# Notebook: a three-helix minibinder against a STAS domain

The target is a STAS domain-containing protein from Acidiphilium, possibly one domain of a longer chain. STAS domains are best known from bacterial anti-sigma factor antagonists and sulfate transporters.

Target sequence: MSTTTDTTEQLMLDPILDLKAASPLAQALLARRGGDLRIDAGAVERLGGQCLQVLLSARATWEADGHAFRIGPMSDQMVASLDLFGVGPAAFQFQEDISA

The binder is an 81-residue minibinder built mainly from three helices.

Starting design: QEFDFFELLLDPDLKDLMEEVNAEAFKFVRSSKKKISKKKLSKILILVLKVVVEAFKNGDNDVEDIIEKVKKAIKEFLEKN

Predicted starting complex, target first:
């Protein structure tokens, strides 16, 4: 365990991720581009398609950059919303290491 | 880079274009007689995004033209499963 340091950025998602939240979400993500990112979706009550498009594009962008993009924890509403769009847990590397 | 358009998401013209195209794309999908699985919905979301961003990067701001490209892309996707 040689690292003490990989600075992982964090971002807490707003409870309401509707159409009006899409630009602020993209801005918050862009501000954190350049390193690994962990996103806290534990407070999410609603996820609209446009905000999902932003999250999916960010995931692809971080992967192309060679950085981790992970969402966890997720609220029940977040999980249910992703399921409606056919997005499984592996899409955002949720629960990568939760057994204990 | 396929999804290296992130700075463009701050462009208010792209935001407005995405809103309009998304609304028409969902209407088009909903009017389809084919049952659309949940997995296909997320792929359609990404497909719409790719078509709009590519058009926008190439200077095409014609909303009606982009909507037709999106509908064509969705049709082709659904025909191939």
């Amino acid at each position: 365990m040689s690292t003490t340091t990989d600075t992982t950025e964090q971002l807490m998602l707003d409870p309401i991720l509707d159409l009006k939240a899409a630009s602020p979400l993209a801005q918050a993500l862009l501000a954190r581009r350049g390193g690994d990112l962990r996103i806290d979706a534990g407070a999410v009550e609603r996820l609209g398609g446009q905000c999902l498009q932003v999250l999916l594009s960010a995931r692809a962008t971080w992967e192309a950059d060679g950085h981790a993009f992970r969402i966890g924890p997720m609220s029940d509403q977040m999980v249910a919303s992703l399921d409606l769009f056919g997005v499984g847990p592996a899409a955002f590397q949720f629960q990568e290491d939760i057994s204990a | 880079q396929e999804f290296d358009f992130f700075e463009l998401l701050l462009d208010p013209d792209l935001k407005d274009l995405m809103e309009e195209v998304n609304a028409e794309a969902f209407k088009f999908v909903r009017s389809s007689k084919k049952k659309i699985s949940k997995k296909k919905l997320s792929k359609i979301l990404i497909l719409v995004l790719k078509v709009v961003v590519e058009a926008f990067k190439n200077g095409d701001n014609d909303v009606e033209d982009i909507i037709e490209k999106v509908k064509k892309a969705i049709k082709e996707f659904l025909e191939k499963n």

The starting design has no reliably predicted placement on the target, so no residue can yet be assigned a dependable partner. Every structure and every outcome below is computed by a prediction model; nobody has measured binding.

Each variant is compared with the best design so far, which changes only when a variant is predicted to surpass it.

## 1. Positions 3, 5 and 10

Carrying F to I at position 3, F to K at position 5 and L to E at position 10, the binder is predicted to form a weaker interaction than the starting design. The starting design stays the best so far.

All three positions lie on helix 1. The mutations trim one aromatic side chain, replace another with a positive charge, and put a negative charge where a leucine was. Neither version has a dependable pose, so contacts cannot explain the drop or divide it among the three.

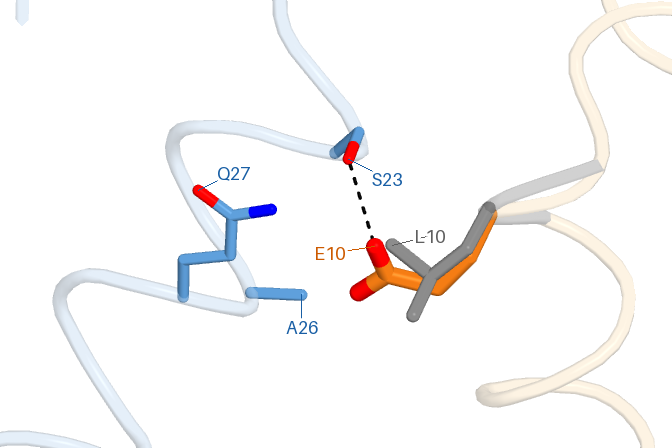
Close-up of L to E at position 10, with the old side chain gray, the new one orange and target residues S23, A26 and Q27 blue. In every panel, a dashed line is a polar contact in that particular model; the description keeps to bonds found in a majority of the models.

## 2. Positions 7, 42 and 49

According to the prediction, the variant with E to Y at position 7, S to Y at position 42 and L to D at position 49 binds the target worse than the best design so far. None of the three is kept.

Position 7 is on helix 1; the other two are on helix 3. Two mutations add bulky aromatic rings and the third puts a charge in place of a greasy side chain. Again the placement is uncertain before and after, and the contacts give no reason for the result.

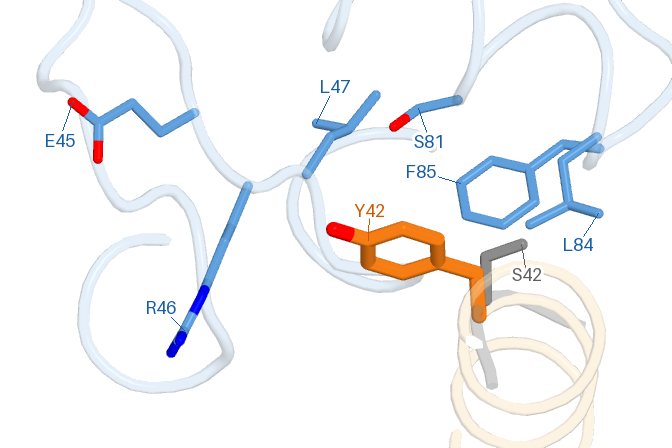
Close-up of S to Y at position 42, with target residues E45, R46, L47, S81, L84 and F85.

## 3. Position 6

When F to Y at position 6 is introduced into the best design so far, predicted binding declines. F6 stays.

This helix 1 mutation keeps the aromatic ring and adds one polar hydroxyl. It is tested alone, so the decline belongs to it, but without a dependable pose on either side the cause stays open.

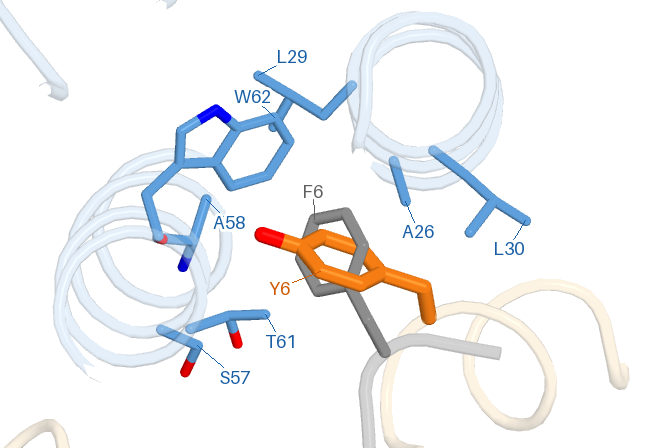
Close-up of F to Y at position 6, with target residues A26, L29, L30, S57, A58, T61 and W62.

## 4. Position 10

L to A at position 10 appears to improve binding to the target by a large margin, in the model's estimate. It is carried forward as the best design so far.

The new A10, on helix 1, rests against A26 and Q27 of the target, in a pose the model now holds with confidence. L10 had no dependable contacts to compare. The likely reason is size: a small alanine may let the helix come close where leucine is too bulky.

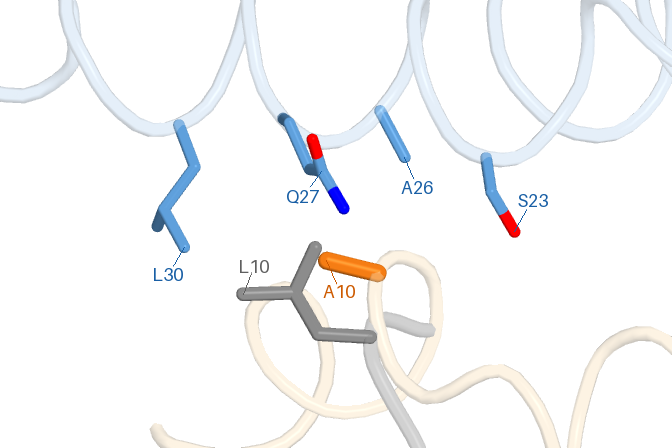
Close-up of L to A at position 10, with target residues S23, A26, Q27 and L30.

## 5. Positions 3, 22 and 46

If F to W at position 3, N to D at position 22 and I to V at position 46 are applied to the binder, binding is predicted to go down sharply. The best design so far is unchanged.

Before the mutations, N22 on helix 2 hydrogen-bonds to the target's Q53, and I46 on helix 3 sits against L56; F3 has no settled partner. Afterward the confident pose is gone, and those contacts with it. The variant combines a larger aromatic, a new negative charge and a shorter aliphatic side chain, and nothing here shows which one does the damage.

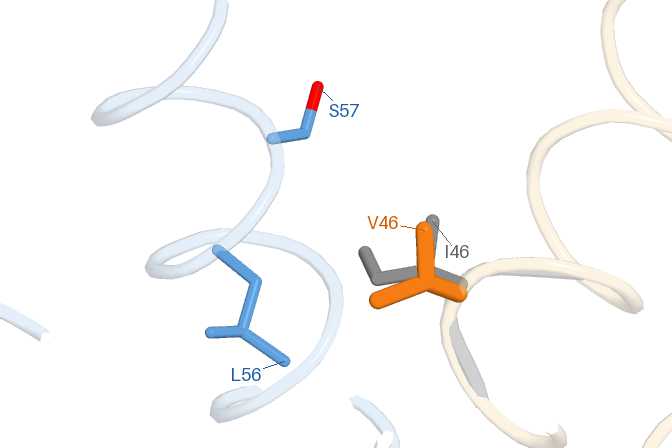
Close-up of I to V at position 46, with target residues L56 and S57.

## 6. Positions 10 and 49

For A to E at position 10 with L to F at position 49, the predicted interface is likely much worse than that of the best design so far. Neither mutation is kept.

A10 had been lying against A26 and Q27, while L49 on helix 3 only grazed Q53 and S57. The variant has no dependable pose. Glutamate is both larger than alanine and charged, so it probably suits the close contact with A26 poorly, though the bulkier F49 may share the blame.

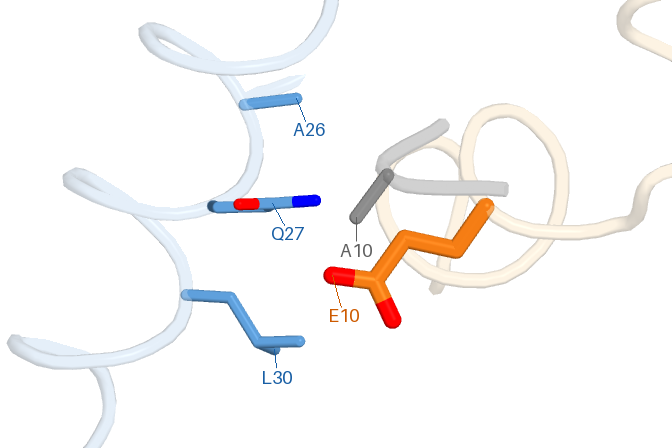
Close-up of A to E at position 10, with target residues A26, Q27 and L30.

## 7. Position 46

Carrying I to M at position 46, the binder is predicted to form a stronger interaction than the best design so far. The mutation is carried forward.

I46 touches L56 of the target from helix 3. M46 keeps that contact and adds S57. Methionine is longer and more flexible than isoleucine while still nonpolar, which probably explains the extra reach.

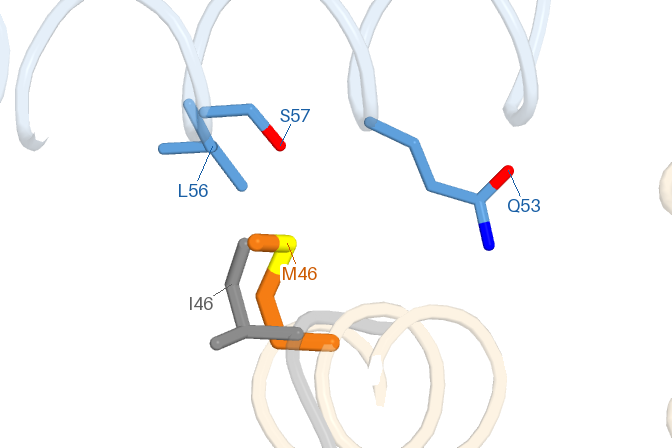
Close-up of I to M at position 46, with target residues Q53, L56 and S57.

## 8. Positions 3 and 38

According to the prediction, the variant with F to L at position 3 and K to E at position 38 binds the target far worse than the best design so far. Both mutations are dropped.

F3 had been lying against S57, A60 and T61; L3 makes only a faint contact with R33. On helix 3, K38 had formed a salt bridge with the target's D83, whereas E38 merely brushes L84, F85 and G86. L45 also loses its contact with L52. Glutamate cannot pair with an aspartate of like charge, a likely part of the loss, but the smaller side chain at position 3 may contribute too.

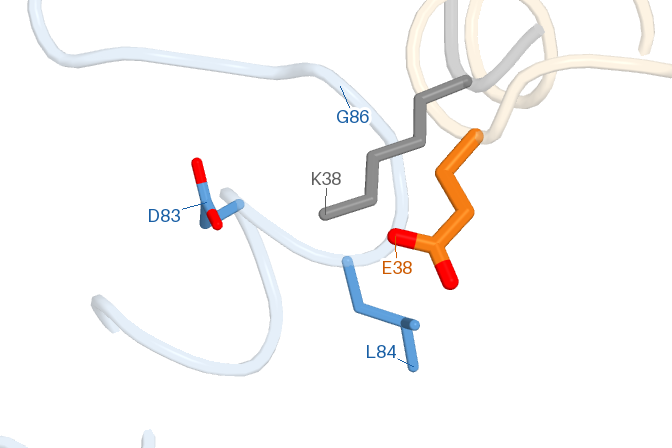
Close-up of K to E at position 38, with target residues D83, L84 and G86.

## 9. Positions 9, 10 and 46

When L to E at position 9, A to I at position 10 and M to I at position 46 are introduced together, predicted binding declines steeply. The best design so far stands.

L9 had made light contact with S23, A26, V54 and S57; A10 had sat against A26 and Q27, and M46 against L56 and S57. No dependable pose remains. A charge at position 9, among partly nonpolar neighbors, and extra bulk at position 10 are both plausible causes. The return to isoleucine at position 46 adds a third change, so the loss cannot be assigned.

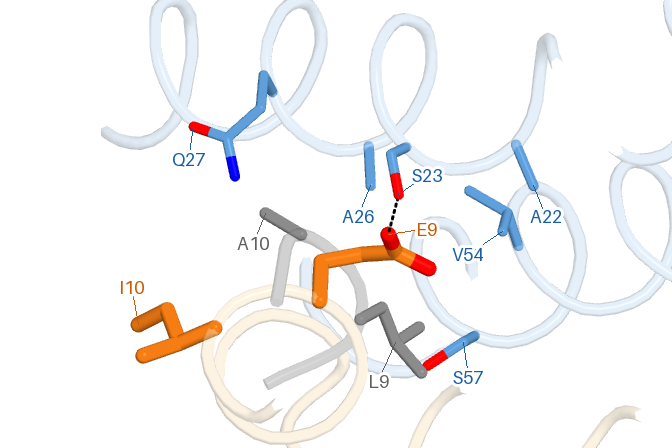
Close-up of L to E at position 9 and A to I at position 10, with target residues A22, S23, A26, Q27, V54 and S57.

## 10. Positions 6 and 19

F to L at position 6 and E to A at position 19 together appear to improve binding to the target, as the model sees it. Both are carried forward.

F6 had covered L29, L30, V54, S57, A58 and T61. L6 touches fewer residues: A26, L30, S57 and A58. Nearby, L9 gains Q53 and V54, and A10's backbone gains a hydrogen bond to Q27. On helix 2, A19 keeps E19's contact with L19 of the target and adds a backbone hydrogen bond to Q50, while K15 loses its own. The smaller leucine may let helix 1 settle differently, but the gain belongs to the pair.

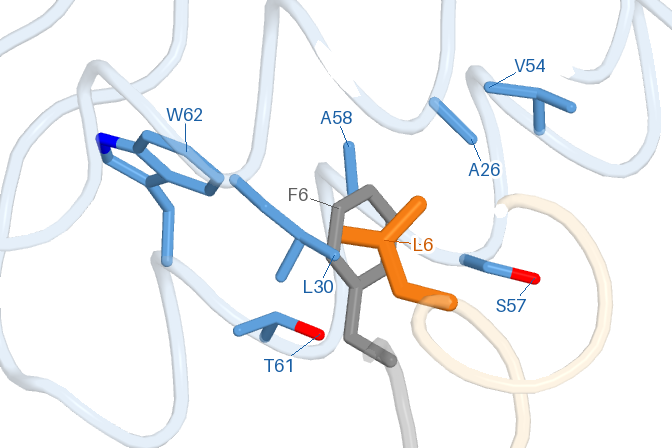
Close-up of F to L at position 6, with target residues A26, L30, V54, S57, A58, T61 and W62.

## 11. Positions 10 and 19

If A to Q at position 10 and A to R at position 19 are applied to the binder, binding is predicted to go down. Both alanines stay.

Q10's side chain hydrogen-bonds to the backbone of S23 and still touches Q27, but contact with A26 disappears, as do A10's backbone hydrogen bonds to S23 and Q27. R19 still lies against L19 but loses the backbone bond to Q50. F5 and L6 pick up new contacts, while L9 gives up Q53 and V54. The larger side chain at position 10 probably disturbs the close fit there, with R19 a possible contributor.

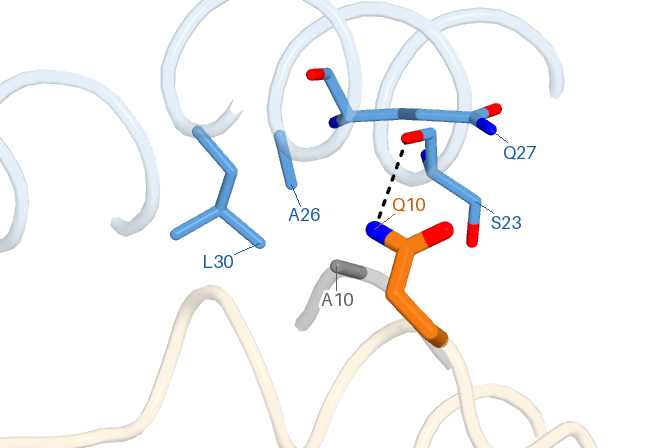
Close-up of A to Q at position 10, with target residues S23, A26, Q27 and L30.

## 12. Positions 21, 26 and 41

For V to I at position 21, F to R at position 26 and L to I at position 41, the predicted interface is likely better than that of the best design so far. All three are carried forward.

Positions 21 and 26, on helix 2, have no steady target contact before or after. On helix 3, I41 holds the same contact with F85 that L41 had. Elsewhere, L9's backbone gains a hydrogen bond to S23 and M18 reaches Q50, while A10's backbone bond to S23 and L45's contact with L52 are lost. These mixed shifts don't show which mutation helps.

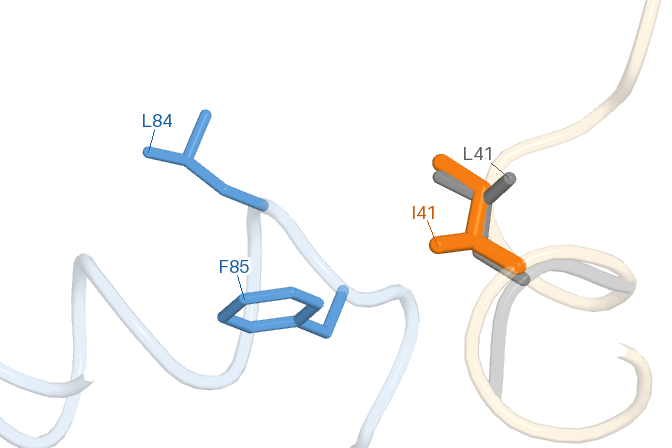
Close-up of L to I at position 41, with target residues L84 and F85.

## 13. Position 18

Carrying M to L at position 18, the binder is predicted to form an interaction that about matches that of the best design so far. The mutation is not kept.

M18, on helix 2, lies against Q50, which L18 touches only lightly. The backbone hydrogen bonds from L9 to S23 and from A19 to Q50 vanish, while L49 gains Q53. Both side chains are nonpolar and similar in size, which may be why the swap is tolerated.

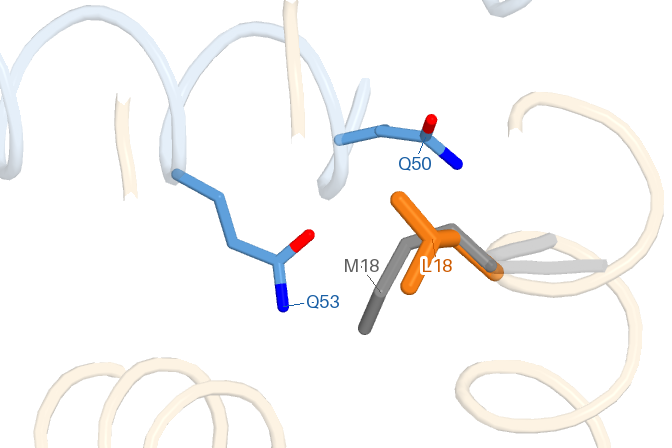
Close-up of M to L at position 18, with target residues Q50 and Q53.

## 14. Position 15

According to the prediction, the K to M variant at position 15 binds the target worse than the best design so far. K15 stays.

K15, on helix 2, sits against L19 and makes a backbone hydrogen bond to Q50. M15 keeps that bond but trades L19 for A22 and Q50. Around it, D4 and L6 gain contacts, while L9 loses S23 and Q53 and A10 loses A26. Removing the lysine's charge may matter, but no lost charge pair is seen; the disturbed helix 1 contacts are the clearer sign.

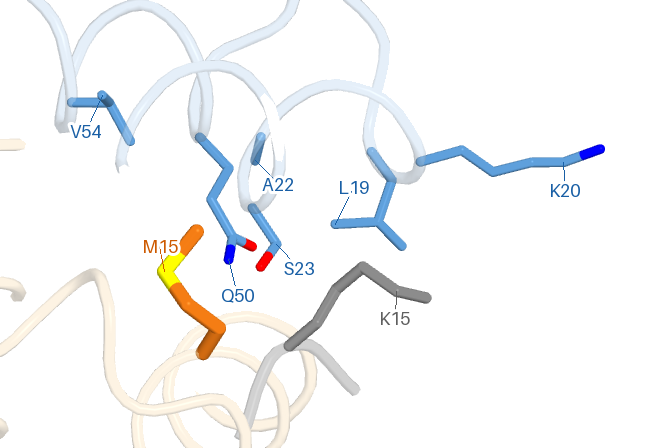
Close-up of K to M at position 15, with target residues L19, K20, A22, S23, Q50 and V54.

## 15. Position 11

When D to N at position 11 is introduced into the best design so far, predicted binding holds about steady. The mutation is not carried forward.

Position 11 is in the loop after helix 1. Both D11 and N11 only skim the target's S23. The mutation removes a negative charge at nearly the same size, and with so slight a contact, little change is unsurprising.

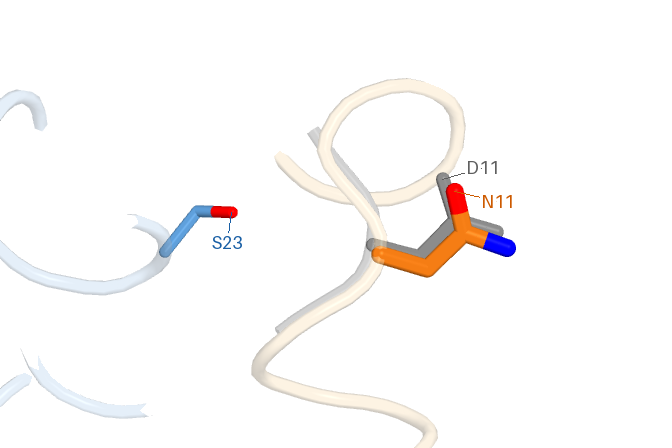
Close-up of D to N at position 11, with target residue S23.

## 16. Positions 5 and 18

F to A at position 5 with M to L at position 18 appears to have almost no effect on predicted binding to the target. The best design so far remains in place.

F5 and A5 alike barely meet S57, so the large loss of side chain costs little visible contact. L18 again touches Q50 more lightly than M18, and the backbone bonds from L9 to S23 and A19 to Q50 disappear again. K38 gains a contact with D83.

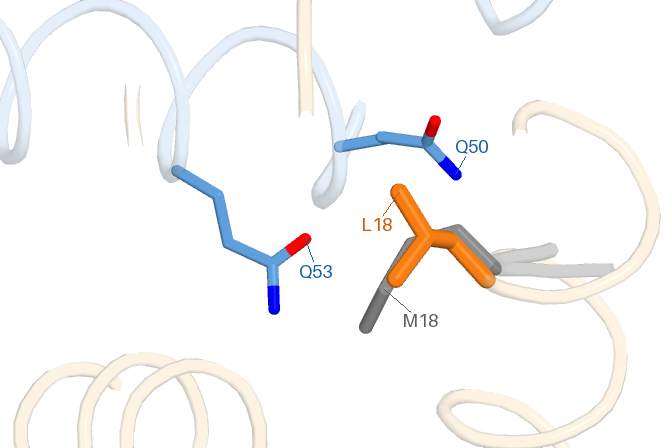
Close-up of M to L at position 18, with target residues Q50 and Q53.

## The best design overall

The best design is the variant from entry 12, carrying A10, M46, L6, A19, I21, R26 and I41. Its interface is confidently predicted, and it is expected to bind far better than the starting design.

Final design: QEFDFLELLADPDLKDLMAEINAEARKFVRSSKKKISKKKISKILMLVLKVVVEAFKNGDNDVEDIIEKVKKAIKEFLEKN

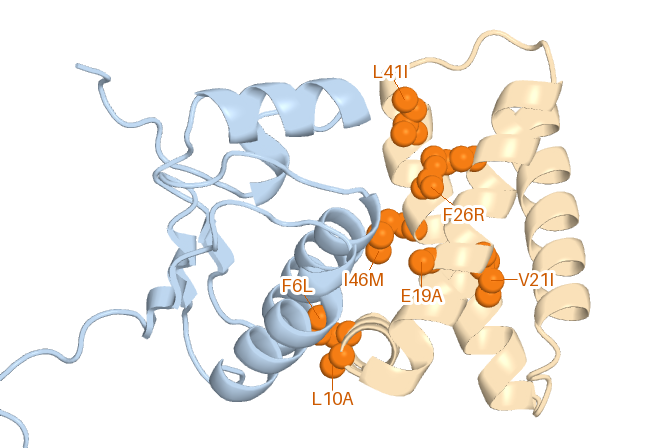
The whole final complex, with the target pale blue, the binder pale orange and the side chains that differ from the start as orange spheres.

## What this target wants from a binder

The predictions favor a mostly nonpolar helix 1 with a small residue at its close approach. Position 10 is the clearest lesson: alanine meets A26 and Q27, and leucine is far worse when exchanged alone. Glutamate, isoleucine and glutamine also fall short there, though always alongside other mutations. Leucine suits position 6 in the final setting, and leucine at position 9 reaches Q53 and V54. Phenylalanine at position 3 is worth keeping, since every variant replacing it does worse, but never as a single mutation.

On helix 2, keep K15, which lies against L19 and bonds to Q50 through its backbone. N22 hydrogen-bonds to Q50 and Q53, so a neutral polar side chain looks sensible. Alanine at position 19 fits well, though its own share of the gain is unproven. Position 18 accepts either methionine or leucine.

On helix 3, a positive charge at position 38 suits D83, and a negative one is best avoided. Nonpolar side chains at positions 41 and 45 meet F85, and a long, flexible methionine at position 46 reaches Q53, L56 and S57. S42 pairs with F85 backbone to backbone, so bulk there is a risk, though tyrosine was tried only in company.

Above all, the predictions advise against bulk at position 10 and against charges placed among the nonpolar contacts of helix 1.